The target was a bacterial isochorismatase family protein.

Target sequence: MLVKENAALLLIDMQGKLAQSMFEPDMVLENCAKLIQAAKLFEMPILILEQYPKGLGPTAPALRELLGDQPAIEKVFFSACDSEEFQQQLRDAGRRQLLVAGIEAHVCVYQTVRDLLKQPYEVHVASDAVSSRTEWNRNIALERMREMGAVITSTEMALFEMMRAAKGDLFKPFAQIVK

Starting minibinder sequence: SESRRVSERLTREARRETSGLSAPERYLVDLFIRAAVVAVDDQDASRAELEERAGAFESPRAREVLREKLDVMFAR

All structures were computed, and each effect was inferred by comparing predicted interfaces, not by measurement.

The binder was first changed by I33V, at a helix 2 position with no steady target contact. What followed for predicted binding was impairment. The variant could not be placed reliably on the target, and the contacts do not explain why.

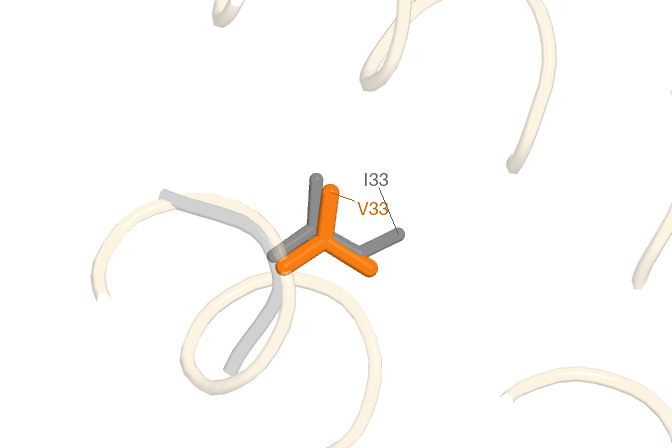
Binder substitution I33V, with the old side chain gray and the new one orange; target residues, blue in close-ups, are too distant to appear here. In every panel, a dashed line is a polar contact in that particular model; some don't hold up in repeat predictions, and the text doesn't count them.

The next variant combined F32L and A56V. Binder F32, in helix 2, had grazed target G55 and L56, while A56, in helix 3, had packed on target K54 and made a backbone hydrogen bond to Y52. The substitutions reduced predicted affinity. No trustworthy pose emerged, and either could have been responsible.

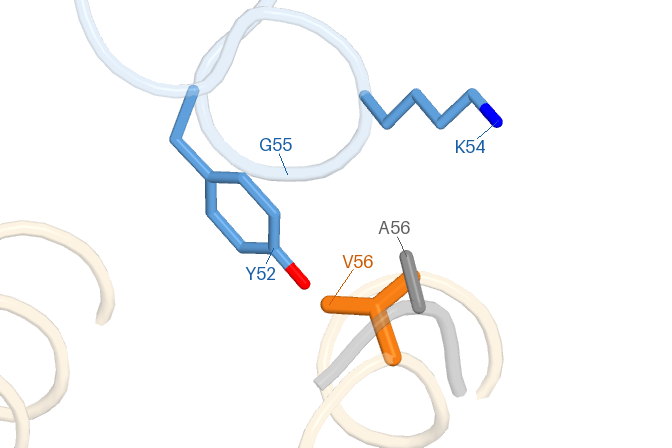
Binder A56V beside target Y52, K54 and G55.

F32L was then paired with A35G, in helix 2, where alanine had rested against target K17 and L18. As I read the prediction, this was a large loss for binding. Placement was again uncertain. Glycine removes a packing methyl group and tends to destabilize helices, though its effect was not isolated.

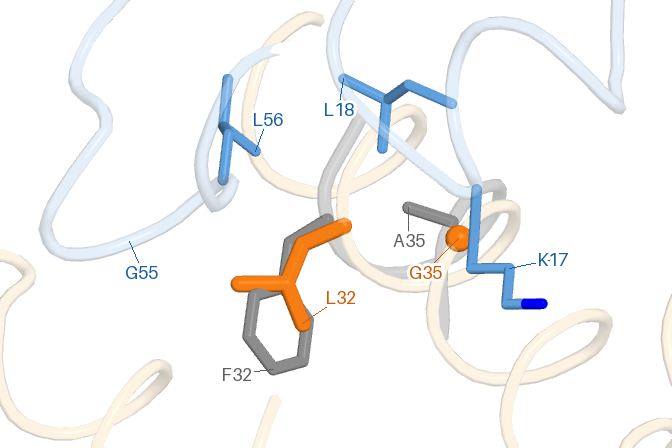
Binder F32L and A35G with target K17, L18, G55 and L56.

R34S came together with E68R. In helix 2, binder R34 had formed a salt bridge with target E104 but also pressed against the like-charged R133; E68, in helix 4, had no steady contact. After these substitutions, predicted affinity was much higher, and the variant became the parent sequence. S34 lightly touched target S21 and R133, binder L31 gained packing on R133, and R68 stayed off the interface. Relief of repulsion and crowding may have outweighed the lost salt bridge, although E68R could have contributed.

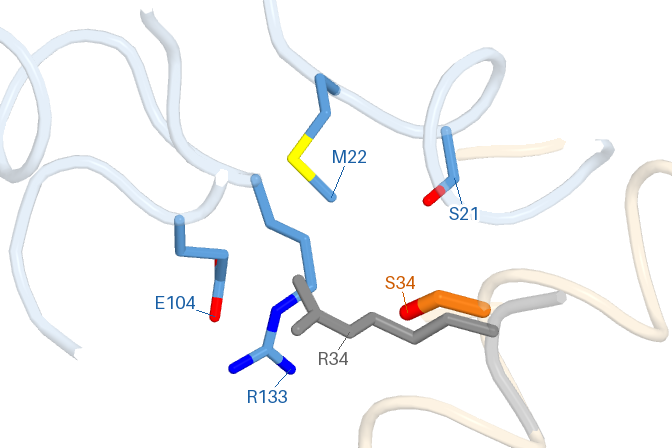
Binder R34S among target S21, M22, E104 and R133.

R53W replaced a helix 3 arginine that packed on target G55. With it, the modelled hold on the target loosened. Tryptophan spread across target K17 and G55 through P58, but binder D42 lost its salt bridge to K17, and V38 and D44 lost their packing there. The ring probably disturbed more useful contacts than it supplied.

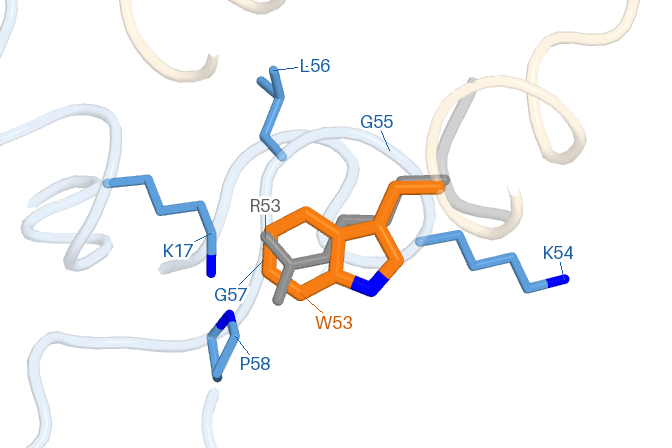
Binder R53W near target K17 and K54 through P58.

D42T altered the helix 2 aspartate that formed a salt bridge with target K17. Next to the parent sequence, this variant was predicted to bind about equally well, and it was not kept. Threonine hydrogen-bonded to K17, while binder F57 lost packing on target Y52. A neutral polar partner apparently sufficed here.

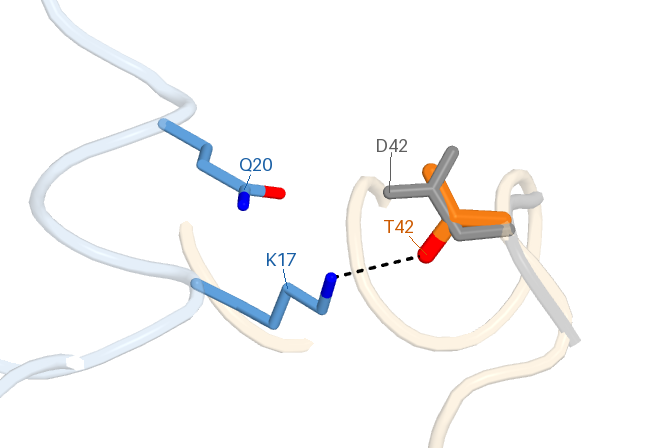
Binder D42T beside target K17 and Q20.

The binder was next changed by A45Q, at a loop position without steady target contact. What followed in the model was enhanced binding, and the substitution was carried forward. Glutamine packed on target K17, while binder D44 stopped doing so. The longer side chain may have reached the lysine more comfortably.

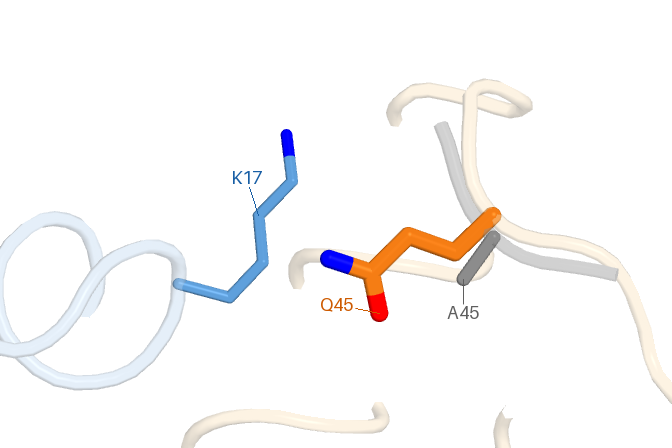
Binder A45Q beside target K17.

A23P and A39P both fell in helix 2, where A23 had no steady contact and A39 packed on target K17. The substitutions sharply reduced predicted affinity. Neither proline engaged the target. Binder V40 and S46 picked up K17, but D42 and D44 lost their salt bridges to it, and S34 lost a hydrogen bond to target S21. Proline cannot donate a backbone hydrogen bond, so it may have distorted the helix, especially at 39.

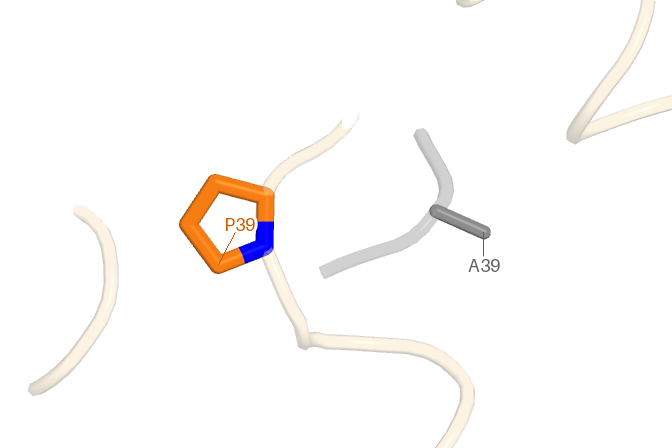
Binder A39P, with the old binder laid onto the new pose and no target residue near enough to draw.

A56T was combined with F57L. Binder A56 had contacted target Y52 and K54, and the loop residue F57 had only brushed Y52 and G55. The way I see the prediction, this was a major loss for binding. Threonine added a hydrogen bond to Y52, and leucine packed and hydrogen-bonded there through its backbone. However, binder S34, Q45 and R53 lost their contacts with target S21, K17 and G55, respectively. The local gains may have shifted the binder away from its other supports.

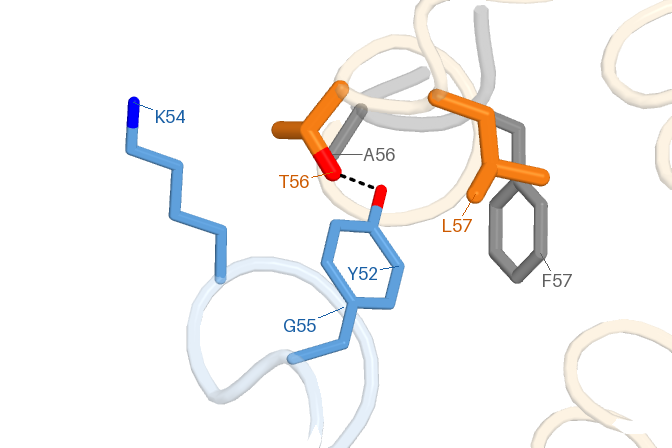
Binder A56T and F57L with target Y52, K54 and G55.

S34L and R68A replaced the serine that hydrogen-bonded to target S21 and an arginine away from the interface. After these substitutions, computed affinity was lower. Leucine packed on S21 and R133 without the hydrogen bond, binder V38 lost packing on S21, and A68 made no steady contact. Position 34 seemed to prefer a small polar residue, but position 68 had changed in both comparisons.

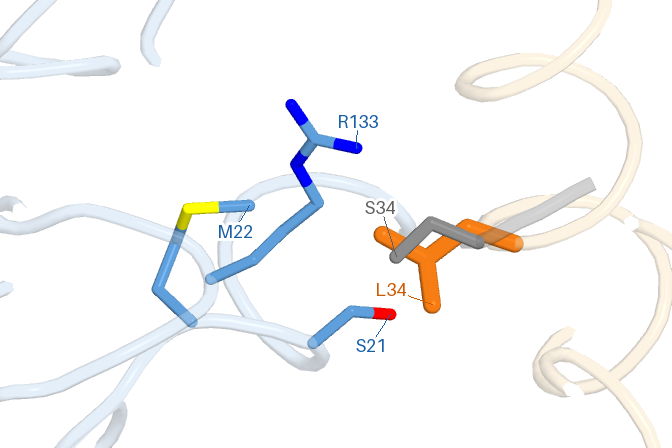
Binder S34L among target S21, M22 and R133.

Q45P and R53Y replaced binder residues that packed on target K17 and G55, respectively. With this pair, the predicted hold loosened greatly. The model gave no dependable pose. A stiffened loop or another aromatic ring at 53 could have been the cause.

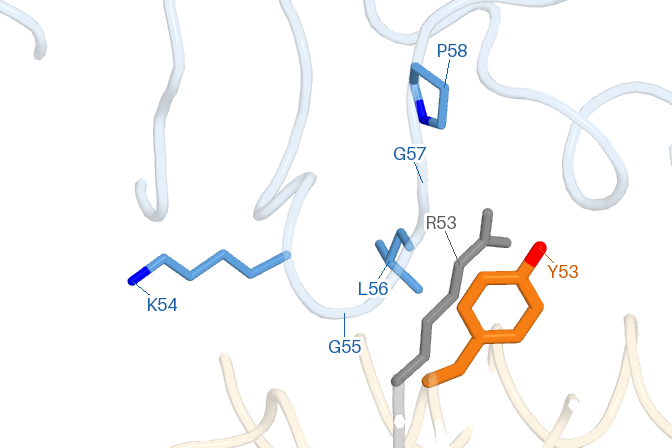
Binder R53Y beside target K54 through P58.

P24W and D30E changed helix 2 residues that had only skimmed target F78 and R133, respectively. Compared with the parent sequence, the variant was predicted to bind better, and both substitutions were kept. Tryptophan packed on target Y52, V76 and F78 and hydrogen-bonded to Q51 and the V76 backbone. Glutamate, longer than aspartate, reached R133 to form a salt bridge. Either gain could have offset the loss of binder Q45's packing on K17.

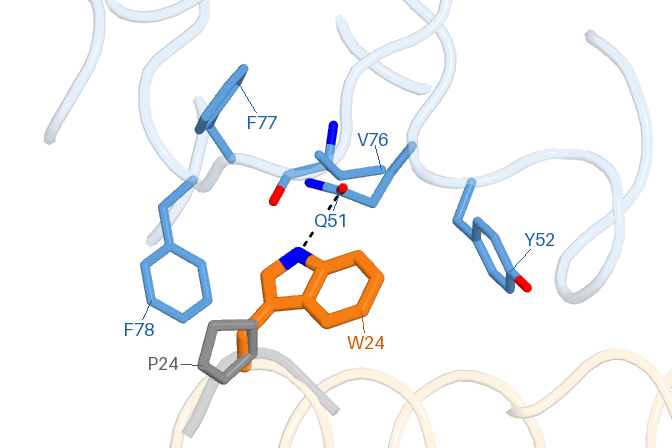
Binder P24W with target Q51, Y52, V76, F77 and F78.

The binder was then changed by Y27G, in helix 2, where tyrosine had packed on target F78, E104 and V107 and hydrogen-bonded to E104. What followed for predicted binding was severe impairment. Glycine made no steady contact, and binder W24 lost its Q51 hydrogen bond and Y52 packing. The tyrosine was probably an anchor that also positioned its neighbors.

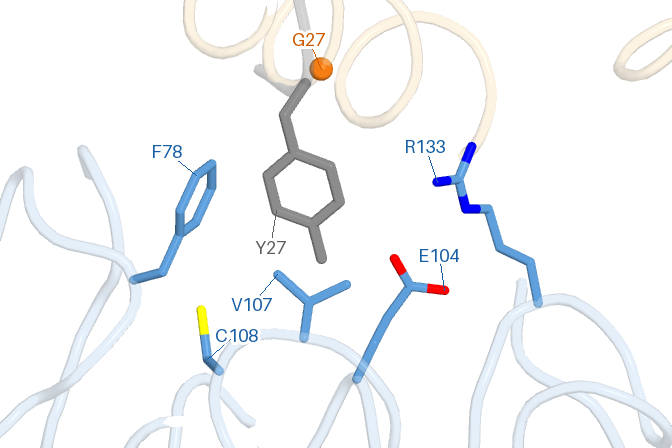
Binder Y27G with target F78, E104, V107, C108 and R133.

L28Y enlarged a helix 2 residue that packed on target Q51 and Y52. The substitution reduced predicted affinity. Tyrosine kept that packing and hydrogen-bonded to Q51 and the V76 backbone, but binder W24 lost its Q51 hydrogen bond and Y52 packing. The two rings likely competed for the same space.

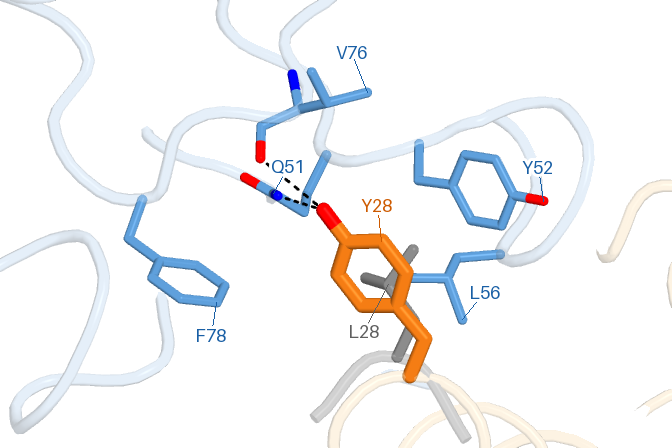
Binder L28Y among target Q51, Y52, L56, V76 and F78.

A39W and R53E replaced binder residues lying against target K17 and G55, respectively. To my reading, the pair was a heavy loss for modelled binding. W39 packed on target G16 and K17, and E53 formed a salt bridge with K17. Meanwhile, binder D42 and D44 lost their own bridges to K17, and S34 lost its bond to S21. Bulk or competing charge may have rearranged the lysine's surroundings.

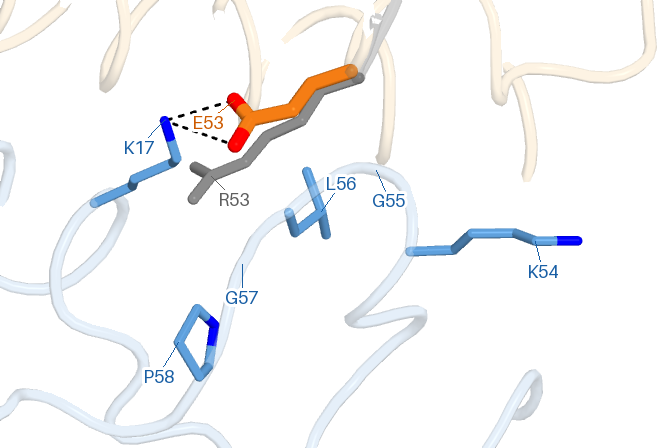
Binder R53E near target K17 and K54 through P58.

W24V removed the binder ring that contacted target Q51, Y52, V76 and F78. After it, predicted affinity was about the same, and the parent sequence stayed. Valine packed only on F78, while binder F57 regained packing on Y52. Tryptophan's extra contacts thus seemed dispensable, suggesting that the earlier gain came from D30E or from modest packing on F78.

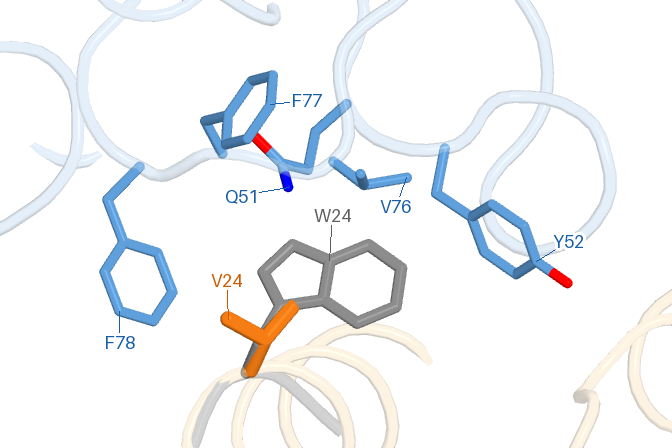
Binder W24V with target Q51, Y52, V76, F77 and F78.

A23R was paired with Y27F. Binder A23 had just grazed target F78, while Y27 had packed on F78, E104 and V107 and hydrogen-bonded to E104. With these substitutions, the predicted hold loosened. R23 still only grazed F78. F27 packed on F78, V107 and C108 but lost E104, while binder W24 lost its hydrogen bonds and L28 its packing on Q51. The missing hydroxyl was a plausible cause, though it was not tested alone.

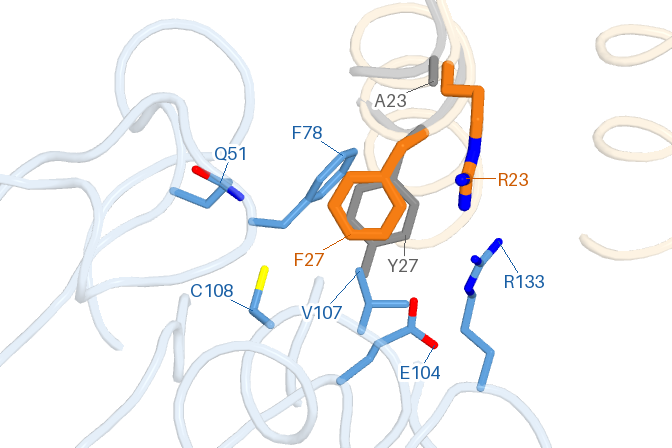
Binder Y27F and A23R with target Q51, F78, E104, V107, C108 and R133.

The best design carried P24W, D30E, R34S, A45Q and E68R. It had a confidently modelled interface and was predicted to bind far better than the starting sequence.

Final sequence: SESRRVSERLTREARRETSGLSAWERYLVELFISAAVVAVDDQDQSRAELEERAGAFESPRAREVLRRKLDVMFAR

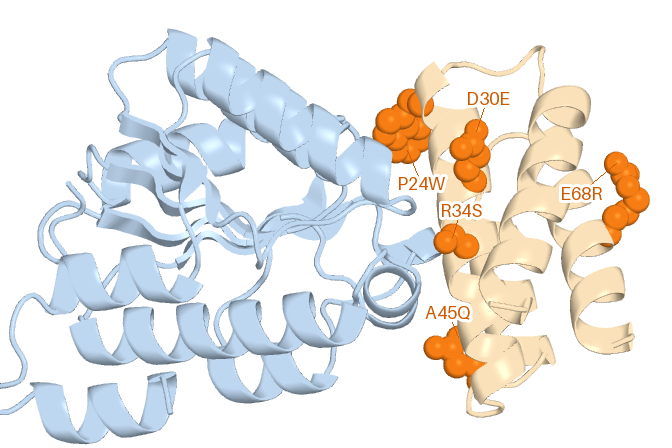
The final complex, with the target pale blue, the binder pale orange and the substituted side chains as orange spheres.

The predictions favored an interface carried mainly by binder helix 2. Position 27 called for tyrosine, with its ring on target F78 and V107 and its hydroxyl on E104. Leucine at 28 suited target Q51 and Y52, L31 covered target L18, L56 and R133, and either valine or tryptophan served at 24, against F78. Near target R133 and S21, the favored designs had glutamate at 30 and a small polar residue at 34. Around target K17, they kept alanines at 35 and 39, aspartate or threonine at 42, aspartate at 44 and glutamine at 45. Binder R53 and A56 supported the interface along target Y52, K54 and G55.

The predictions argued against glycine or proline at the contact positions of helix 2, arginine facing target R133 from position 34, and aromatic bulk at 28, 39 or 53, although several of these were seen only in paired substitutions. Even trimming the noncontacting I33 was unfavorable. Added contacts often failed to help when they displaced existing ones, especially the binder's polar contacts with target K17 and S21.